Mutations in a minibinder against a SET domain-containing protein

The target was a SET domain-containing protein from Planctomycetota, or possibly one domain of it.

Target sequence: MAHSQSEYLEVRYTKDKGRGVFARQLIPAGTVFERVPLIVVTWDKIDESELAHYAYAWTEKKAVIALGYGSLYNHSFKPNAYYEDGGRQTKSFTAIRDIQPGEEVTINYNGDPKDKTNDLGFDVVE

Starting binder sequence: MKKRYTVSFTVNGVKLTFTYKTSSEEAARKIEELADKFDGQPYKGPEAARLLFMYMVRKIVAQ

This is the structural model for those sequences.
């Protein structure tokens, strides 16, 4: 069976956040270096599971787990990459700047790589 | 009859604060315990943690 691995990426353990995704060669700015399928799941199916820690928000009732390395990237408020929904339940990951070999690839899970909001309030409406 | 409550926790350096209403002091205690369980956990994204927490609060309040 043929497998297609990313030539750009490898998974390593980090000091504080468990595993992370790292560049194993230069990833030029603007490169779409990973495109992955998603598994869509309702929150009630993962609310008691460690899997919820790896989820992206999708709707108020549904979460997604990104395959490939898509749910393994760590968060940063100064990310070097960003993600977009690619249709047909995919996400793509694009370098914001050149990412050097050995650098950790990070995204901002708030969606917008420039969003540095760190104190949010919400009303829970029934 | 219903009282207003506020709870907070932090994930990935983002403080999330939630306001909800319930007439049940037991529900309020459960929600405080839930927030403690979320606090500092290795959620990849604060938006996902937010939506999950809100879902679970609604579930508790609806009991």
């Amino acid at each position: 069976m043929a497998h297609s691995q990313s030539e750009y990426l490898e998974v390593r353990y980090t000091k504080d956040k468990g595993r992370g995704v790292f560049a194993r060669q230069l990833i030029p700015a603007g490169t779409v270096f990973e495109r992955v399928p998603l598994i869509v799941v309702t929150w009630d199916k993962i609310d008691e599971s460690e899997l919820a820690h790896y989820a992206y928000a999708w709707t108020e009732k549904k979460a997604v787990i990104a395959l490939g390395y898509g749910s393994l990237y760590n968060h940063s408020f100064k990310p070097n990459a960003y993600y977009e929904d690619g249709g047909r339940q995919t996400k793509s990951f694009t370098a914001i700047r050149d990412i050097q070999p050995g650098e950790e690839v990070t995204i901002n899970y708030n969606g917008d790589p420039k969003d540095k909001t760190n104190d949010l309030g919400f009303d829970v409406v029934e | 009859m219903k009282k207003r409550y506020t709870v907070s926790f932090t994930v990935n350096g983002v403080k999330l604060t939630f306001t909800y209403k319930t007439s049940s002091e037991e529900a309020a205690r459960k929600i405080e315990e839930l927030a403690d369980k979320f606090d500092g956990q290795p959620y990849k994204g604060p938006e996902a943690a937010r939506l999950l927490f809100m879902y679970m609060v609604r579930k508790i309040v609806a009991q």

All structures and binding effects described here were computed, not measured.

The first step was Lys44→Tyr. This binder loop lysine lay against the target's Tyr54, Leu72 and Tyr109, hydrogen-bonding to Asn74 and the backbones of His53 and Leu72. Taken alone, the variant was predicted to bind less tightly than the parent sequence. It yielded no reliable pose, but a rigid ring probably could not follow the path of the slender, charged lysine.

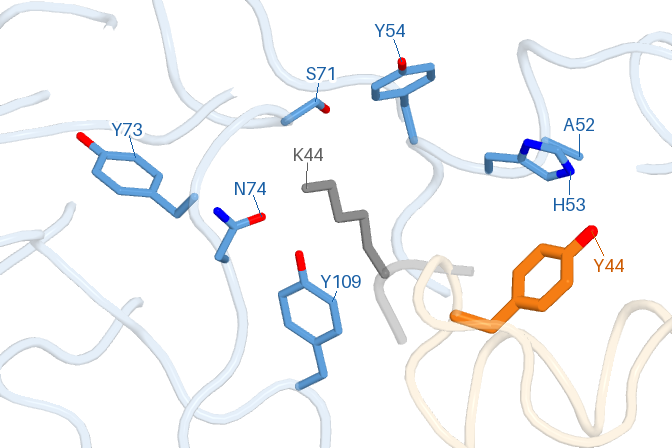
Lys44→Tyr near target His53, Tyr54, Asn74 and Tyr109, with the old side chain gray, the new one orange and target residues blue. Only one of the repeated predictions is pictured each time, with dashes for its possible hydrogen bonds; the description keeps to bonds found in a majority of the models.

Lys44→Met replaced the same lysine, with its hydrogen bonds to target Leu72 and Asn74, by a flexible, uncharged chain. It appeared highly detrimental to predicted binding, and the complex could not be modelled with confidence. Since methionine has much of lysine's shape, the missing ingredient was probably the positive, hydrogen-donating tip. Lys44 stayed.

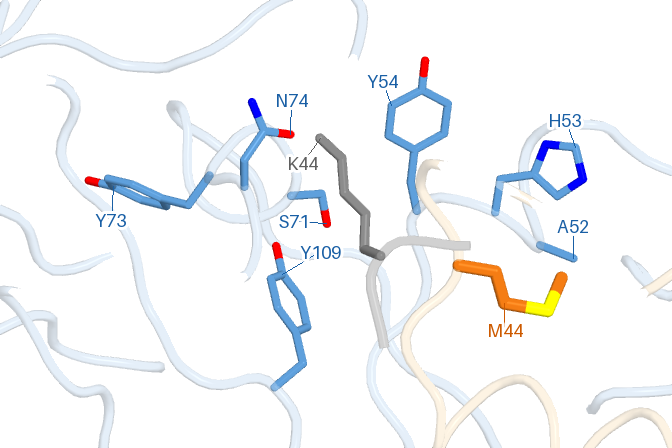
Lys44→Met laid onto the earlier pose, near target Tyr54, Asn74 and Tyr109.

Pro46→Thr/Tyr55→His altered the binder's second helix. Pro46 had grazed the target's Tyr109 and Asn110, while Tyr55 rested on Trp43, Asp44 and Asp47. The pair seemed to enhance computed affinity and entered the parent sequence. Thr46 hydrogen-bonded to target Asn110 through both side chain and backbone, whereas proline has neither a hydroxyl nor a backbone NH. His55 kept the tyrosine's neighbors and added a hydrogen bond to target Asp47. Either mutation, or both, could have supplied the gain.

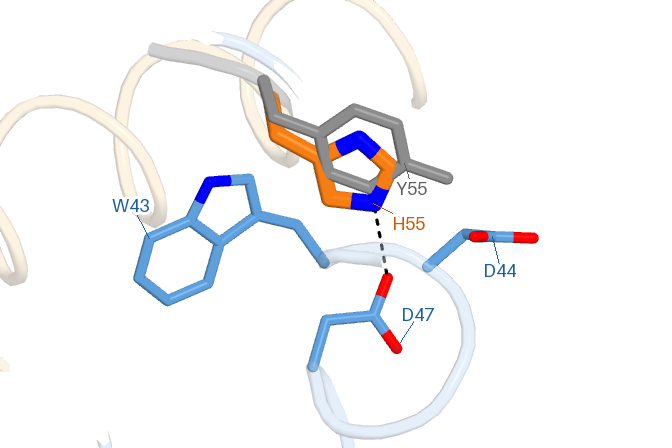
Tyr55→His with target Trp43, Asp44 and Asp47.

Lys30→Arg/Val61→Leu changed a first-helix lysine with no lasting target contact and a second-helix valine that brushed the target's Glu126. Predicted binding stayed level. Neither new residue engaged the target steadily, as might be expected of conservative changes outside the main interface, and neither was adopted at this step.

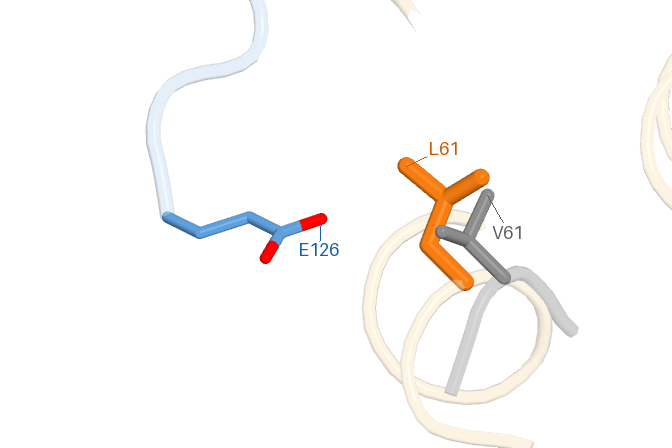
Val61→Leu with target Glu126.

Lys21→Glu/Ala48→Leu/Leu52→Ala/Lys59→His came next. Lys21, on the binder's second strand, had only skimmed target Glu126. In the second helix, Ala48 lightly met the target's Trp43 and Ala55 to Ala57, Leu52 lay on Trp43 and Asp47, and Lys59 formed a salt bridge with Asp47. The variant behaved in the model as a severely compromised binder, with no dependable pose. Crowding at 48, a cavity at 52 and the loss of positive charge near acidic residues were all plausible causes, but could not be separated.

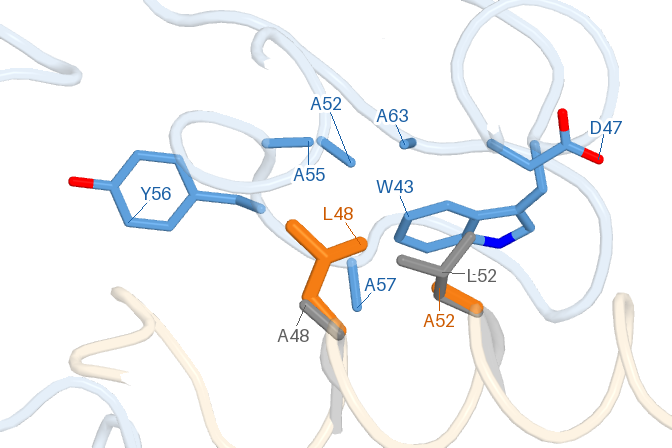
Ala48→Leu/Leu52→Ala laid onto the earlier pose, near target Trp43, Asp47, Ala55 and Ala57.

Lys2→Ala/Lys15→Pro/Arg50→Lys/Leu52→Gly touched several regions. Binder Lys2 had formed a salt bridge with target Glu126, and Lys15, in the second strand, had paired its backbone with target Asn118 and Leu120. Arg50 and Leu52 rested on the target's Phe122 and Trp43, respectively. The combination was likely a major setback for predicted binding, and no credible pose emerged. Proline interrupts strand pairing and glycine loosens helices, so either might have contributed.

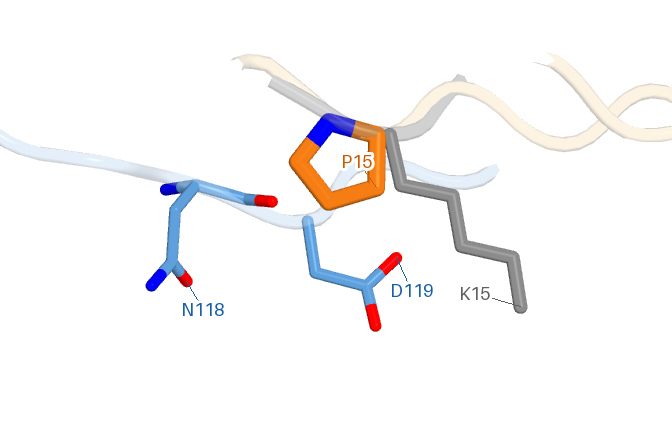
Lys15→Pro laid onto the earlier pose, with target Asn118 and Asp119.

His55→Leu/Val57→Ala replaced the histidine bonded to target Asp47 and a nearby helix valine that leaned on target Val124. This variant was expected to bind less tightly than the parent sequence. Leu55 still touched the target's Trp43, Asp44 and Asp47 but offered no hydrogen bond, while Ala57 met Val125 instead. Binder Lys15 also lost its backbone pairing. A nonpolar group may have suited the aspartates poorly, though the mutations were confounded.

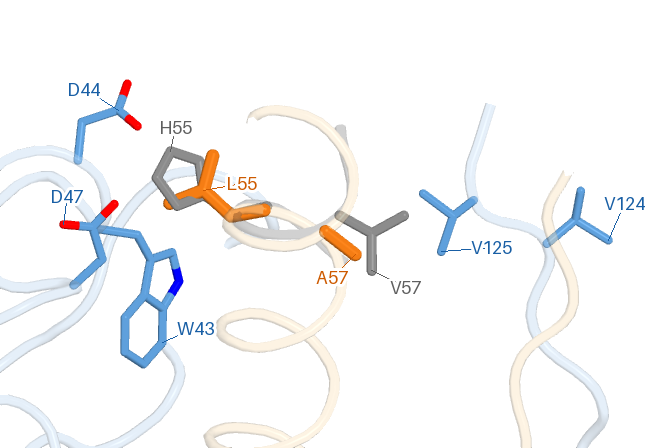
His55→Leu/Val57→Ala with target Trp43, Asp44, Asp47, Val124 and Val125.

Gln41→Glu put a negative charge on a binder loop residue at the fringe of target His53. It appeared inconsequential for predicted binding and was not retained. The glutamate remained just as peripheral, presumably too loosely engaged for its charge to matter.

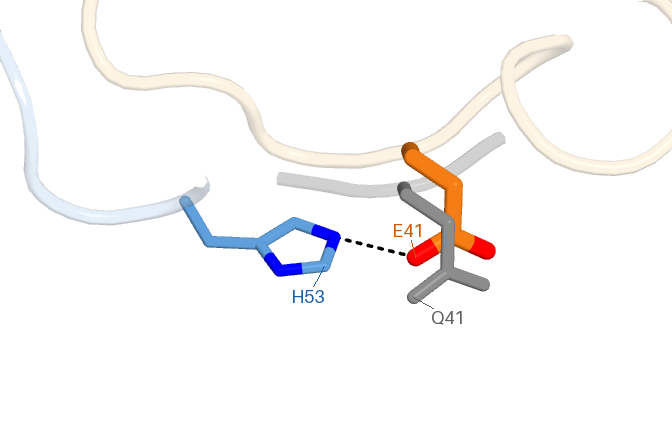
Gln41→Glu with target His53.

Lys2→Asp/Leu52→Gln changed the binder's salt-bridge partner for target Glu126 and the leucine covering target Trp43 and Asp47. The pair seemed to diminish modelled affinity. Asp2 found no stable partner, and Gln52 touched the target's Trp43 and Ala52 but left Asp47. Binder His55 no longer rested on that aspartate, and Arg58 lost a salt bridge to target Glu60. Charge reversal, a polar amide on the tryptophan, or both could have been responsible.

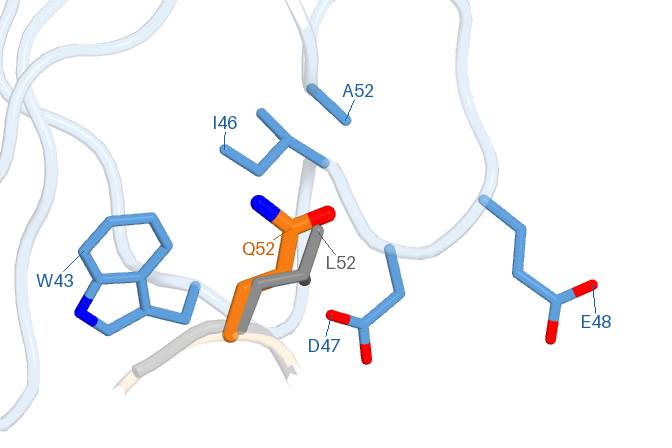
Leu52→Gln with target Trp43, Asp47 and Ala52.

His55→Leu was then made by itself, at the position facing target Trp43, Asp44 and Asp47. Computed binding dropped. Leucine kept the first two neighbors but lost Asp47, and the distant backbone pairing of binder Lys15 again disappeared. This mutation was thus sufficient for a loss, suggesting that the site favored a ring able to lie against tryptophan while donating a hydrogen bond to aspartate.

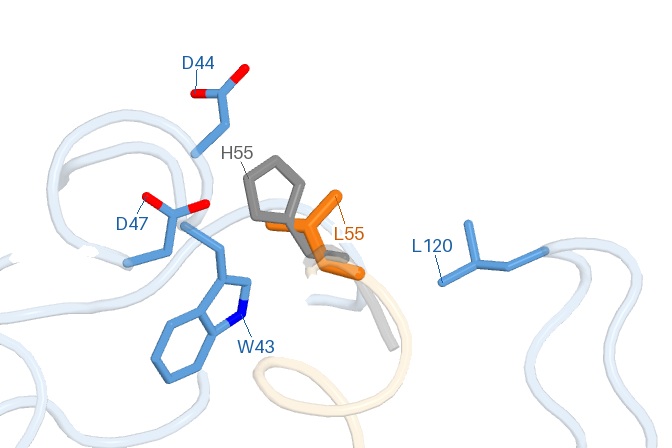
His55→Leu with target Trp43, Asp44, Asp47 and Leu120.

Val61→Leu was also tried singly, at the helix end that just reached target Glu126. The variant behaved in prediction as a binder equivalent to the parent sequence, which was kept. Leucine touched the glutamate only faintly, so its extra carbon apparently had little to bury.

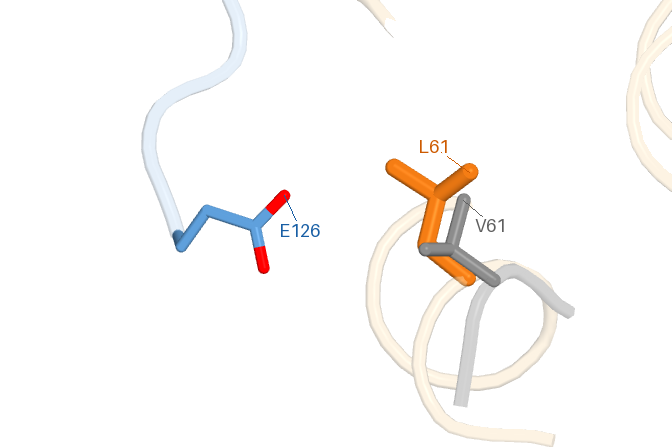
Val61→Leu on its own, with target Glu126.

Val14→Thr/Tyr20→Phe/Pro42→Ser/Val61→Leu followed. In the binder's second strand, Val14 had lain against target Asn118 and Leu120, and Tyr20 against Val124. Pro42 and Val61 had glancing contacts with the target's His53 and Glu126, respectively. The set was likely an improvement in predicted affinity, and all four mutations were carried forward. Thr14 kept valine's branched shape while hydrogen-bonding to the backbone of target Thr117, and the Ser42 backbone bonded to target His53. Phe20 stayed on target Val124, and Leu61 made no steady contact. The new hydrogen bonds offered a plausible explanation, though neither was tested separately.

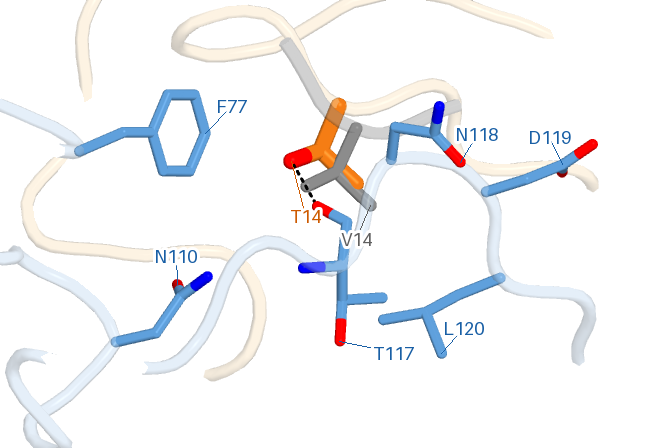
Val14→Thr with target Thr117, Asn118 and Leu120.

Lys15→Leu/Phe18→Tyr/Arg50→Lys/Lys59→His acted on both strand and helix. Binder Lys15 had paired with the target backbone at Asn118 and Leu120, Phe18 covered target Phe122 and Val124, Arg50 lay on Phe122, and Lys59 bridged to Asp47. This variant was predicted to bind far less tightly than the parent sequence. Leu15 and His59 had no lasting contacts, Tyr18 retained only target Phe122, and Lys50 hardly reached the target. Binder Thr14 and Thr17 also lost hydrogen bonds. The strand seemed to have loosened along with the salt bridge, but no single mutation could be blamed.

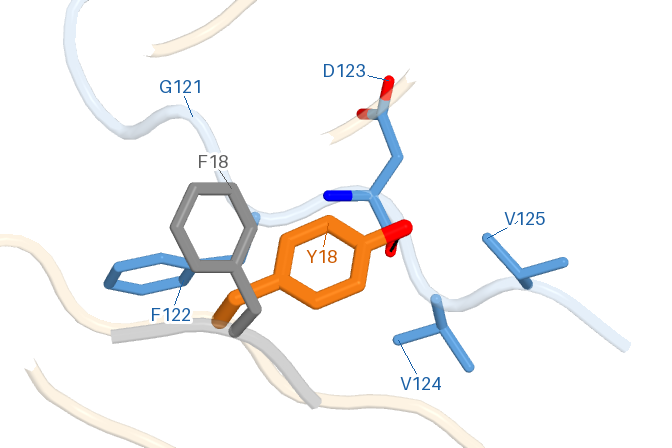
Phe18→Tyr with target Phe122, Asp123 and Val124.

Asn12→Leu changed a binder loop residue lying on the target's His75 and Tyr109. It appeared beneficial to predicted binding and joined the parent sequence. Leucine met the same rings, where a hydrocarbon was probably cheaper to bury than an amide. The adjoining strand also shifted: binder Thr17 gained backbone pairing with target Asp123 and contact with Phe122, while Lys15 exchanged its backbone bonds for packing on target Leu120. Binder Lys2 lost its salt bridge, so the benefit may not have been purely local.

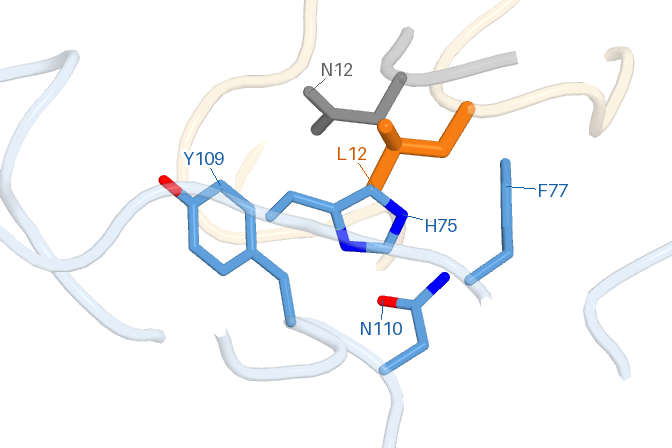
Asn12→Leu with target His75, Phe77, Tyr109 and Asn110.

Leu12→Asn/Val57→Ala restored the asparagine beside target His75 and Tyr109 and shortened a valine that now rested on target Val125. The pair seemed to diminish computed affinity sharply. Asn12 touched only Tyr109, Ala57 still reached Val125, and binder Lys15 resumed its earlier pairing. The loss agreed with a preference for leucine at 12, and its size hinted that the smaller side chain at 57 also had a cost.

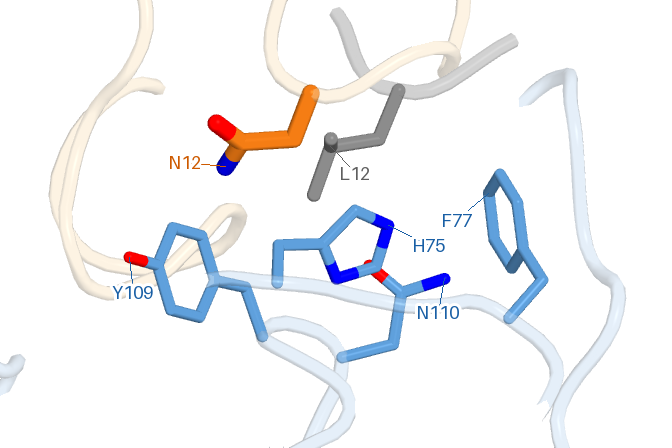
Leu12→Asn with target His75, Phe77 and Tyr109.

Leu12→Lys/Lys44→Arg/Gly45→Asp/Thr46→Ser altered residues around target Tyr109. Binder Leu12 lay on that ring and His75. Lys44 ran among target Tyr54, Tyr56 and Tyr109, bonding to the last and to the Ser71 backbone. Gly45 skirted the target's Tyr109 and Asn110, and Thr46 bonded to Asn110. Predicted binding dropped steeply. Lys12 lost target His75, yet Arg44 bonded extensively, Asp45 reached the backbone of target Ala57, and Ser46 still bonded to Asn110. These contacts did not explain so large a loss; burying charge or replacing a flexible glycine may have carried a penalty.

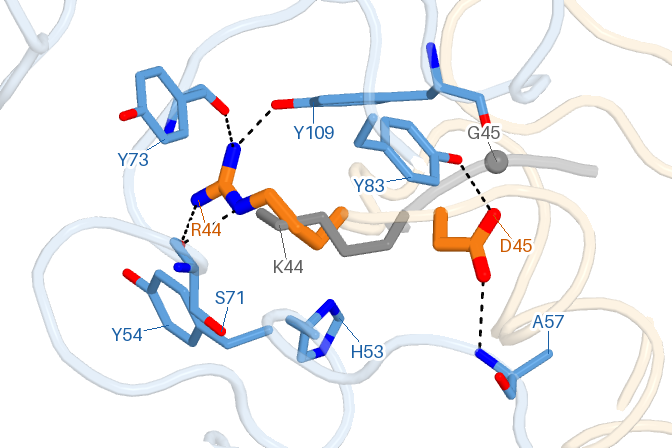
Lys44→Arg/Gly45→Asp with target His53, Tyr54, Ala57, Ser71, Tyr73 and Tyr109.

Thr46→Ala removed the hydroxyl from a binder residue whose side chain and backbone both bonded to target Asn110. The variant behaved as a compromised binder in the model. The backbone bond survived, the side-chain bond did not, and binder Ser42 slipped off target Tyr109. Threonine therefore probably contributed more than the NH that proline had lacked.

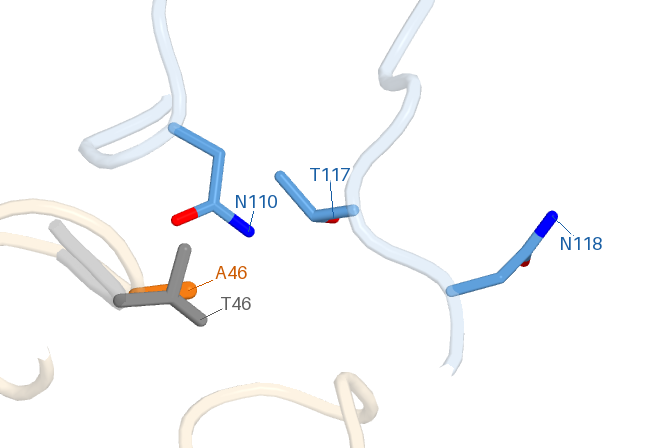
Thr46→Ala with target Asn110, Thr117 and Asn118.

Leu52→His placed a polar ring where leucine had covered target Trp43 and Asp47. It was likely a serious setback for modelled affinity. His52 kept the tryptophan contact and bonded to the backbone of target Asp47, while binder Thr17 lost its pairing with target Asp123. The new hydrogen bond apparently could not replace leucine's nonpolar fit, a reading consistent with the alanine, glycine and glutamine variants, although those carried other mutations.

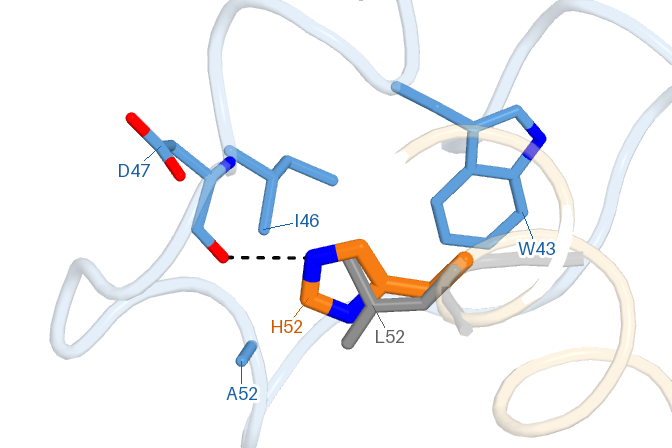
Leu52→His with target Trp43, Ile46, Asp47 and Ala52.

Thr6→Tyr enlarged a residue in the binder's first strand that scarcely met target Phe122. The variant was predicted to bind about as tightly as the parent sequence and was not adopted. Tyr6 found no steady partner. Binder Phe18 and Arg50 gained contacts as Lys15 and Thr17 lost some, with no evident net effect.

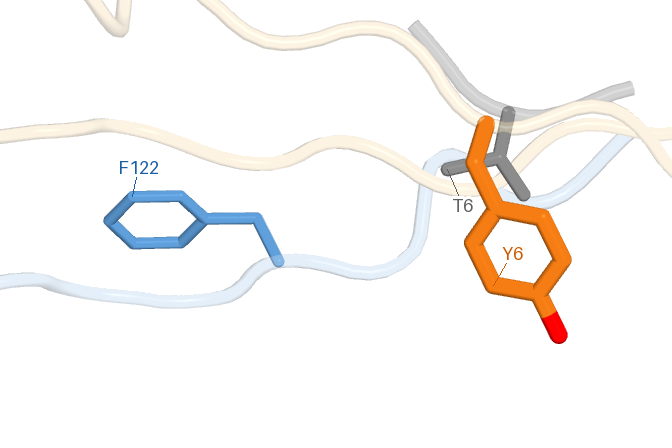
Thr6→Tyr with target Phe122.

The best design overall carried Asn12→Leu/Val14→Thr/Tyr20→Phe/Pro42→Ser/Pro46→Thr/Tyr55→His/Val61→Leu. It was predicted to bind far better than the starting binder, with a confidently modelled interface.

Final binder sequence: MKKRYTVSFTVLGTKLTFTFKTSSEEAARKIEELADKFDGQSYKGTEAARLLFMHMVRKILAQ

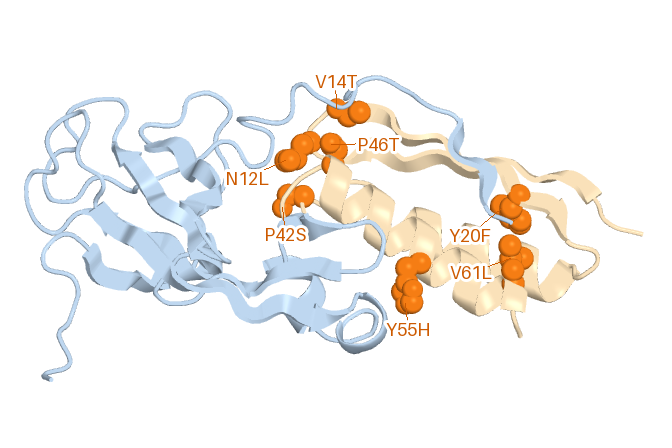
The final complex, with the target pale blue, the binder pale orange and side chains that differ from the start as orange spheres.

Around the target's Tyr109, the predictions favored a nonpolar leucine at binder position 12, also covering target His75; a slender, positive lysine at 44, reaching the backbone of target Ser71; and threonine at 46, hydrogen-bonding to target Asn110. At target Trp43 and its acidic neighbors, they favored leucine at 52 and a hydrogen-donating histidine at 55. The preferred model also placed binder Leu51 on the tryptophan and held salt bridges from binder Lys59 to target Asp44, Asp47 and Glu48, from Arg58 to Glu60, from Arg50 to Asp123 and from Glu47 to Lys116, though none of these positions was varied alone. Binder Thr17 and Thr19 paired by backbone with target Gly121, Asp123 and Val125, while binder Met54 and Val57 covered Val125.

The predictions disfavored tyrosine or methionine at 44, alanine at 46, histidine at 52, leucine at 55 and asparagine at 12. With less certainty, they argued against other small or polar residues at 52, alanine at 57 and proline in the pairing strand. The changes tried at the peripheral positions 6, 30, 41 and 61 made little computed difference.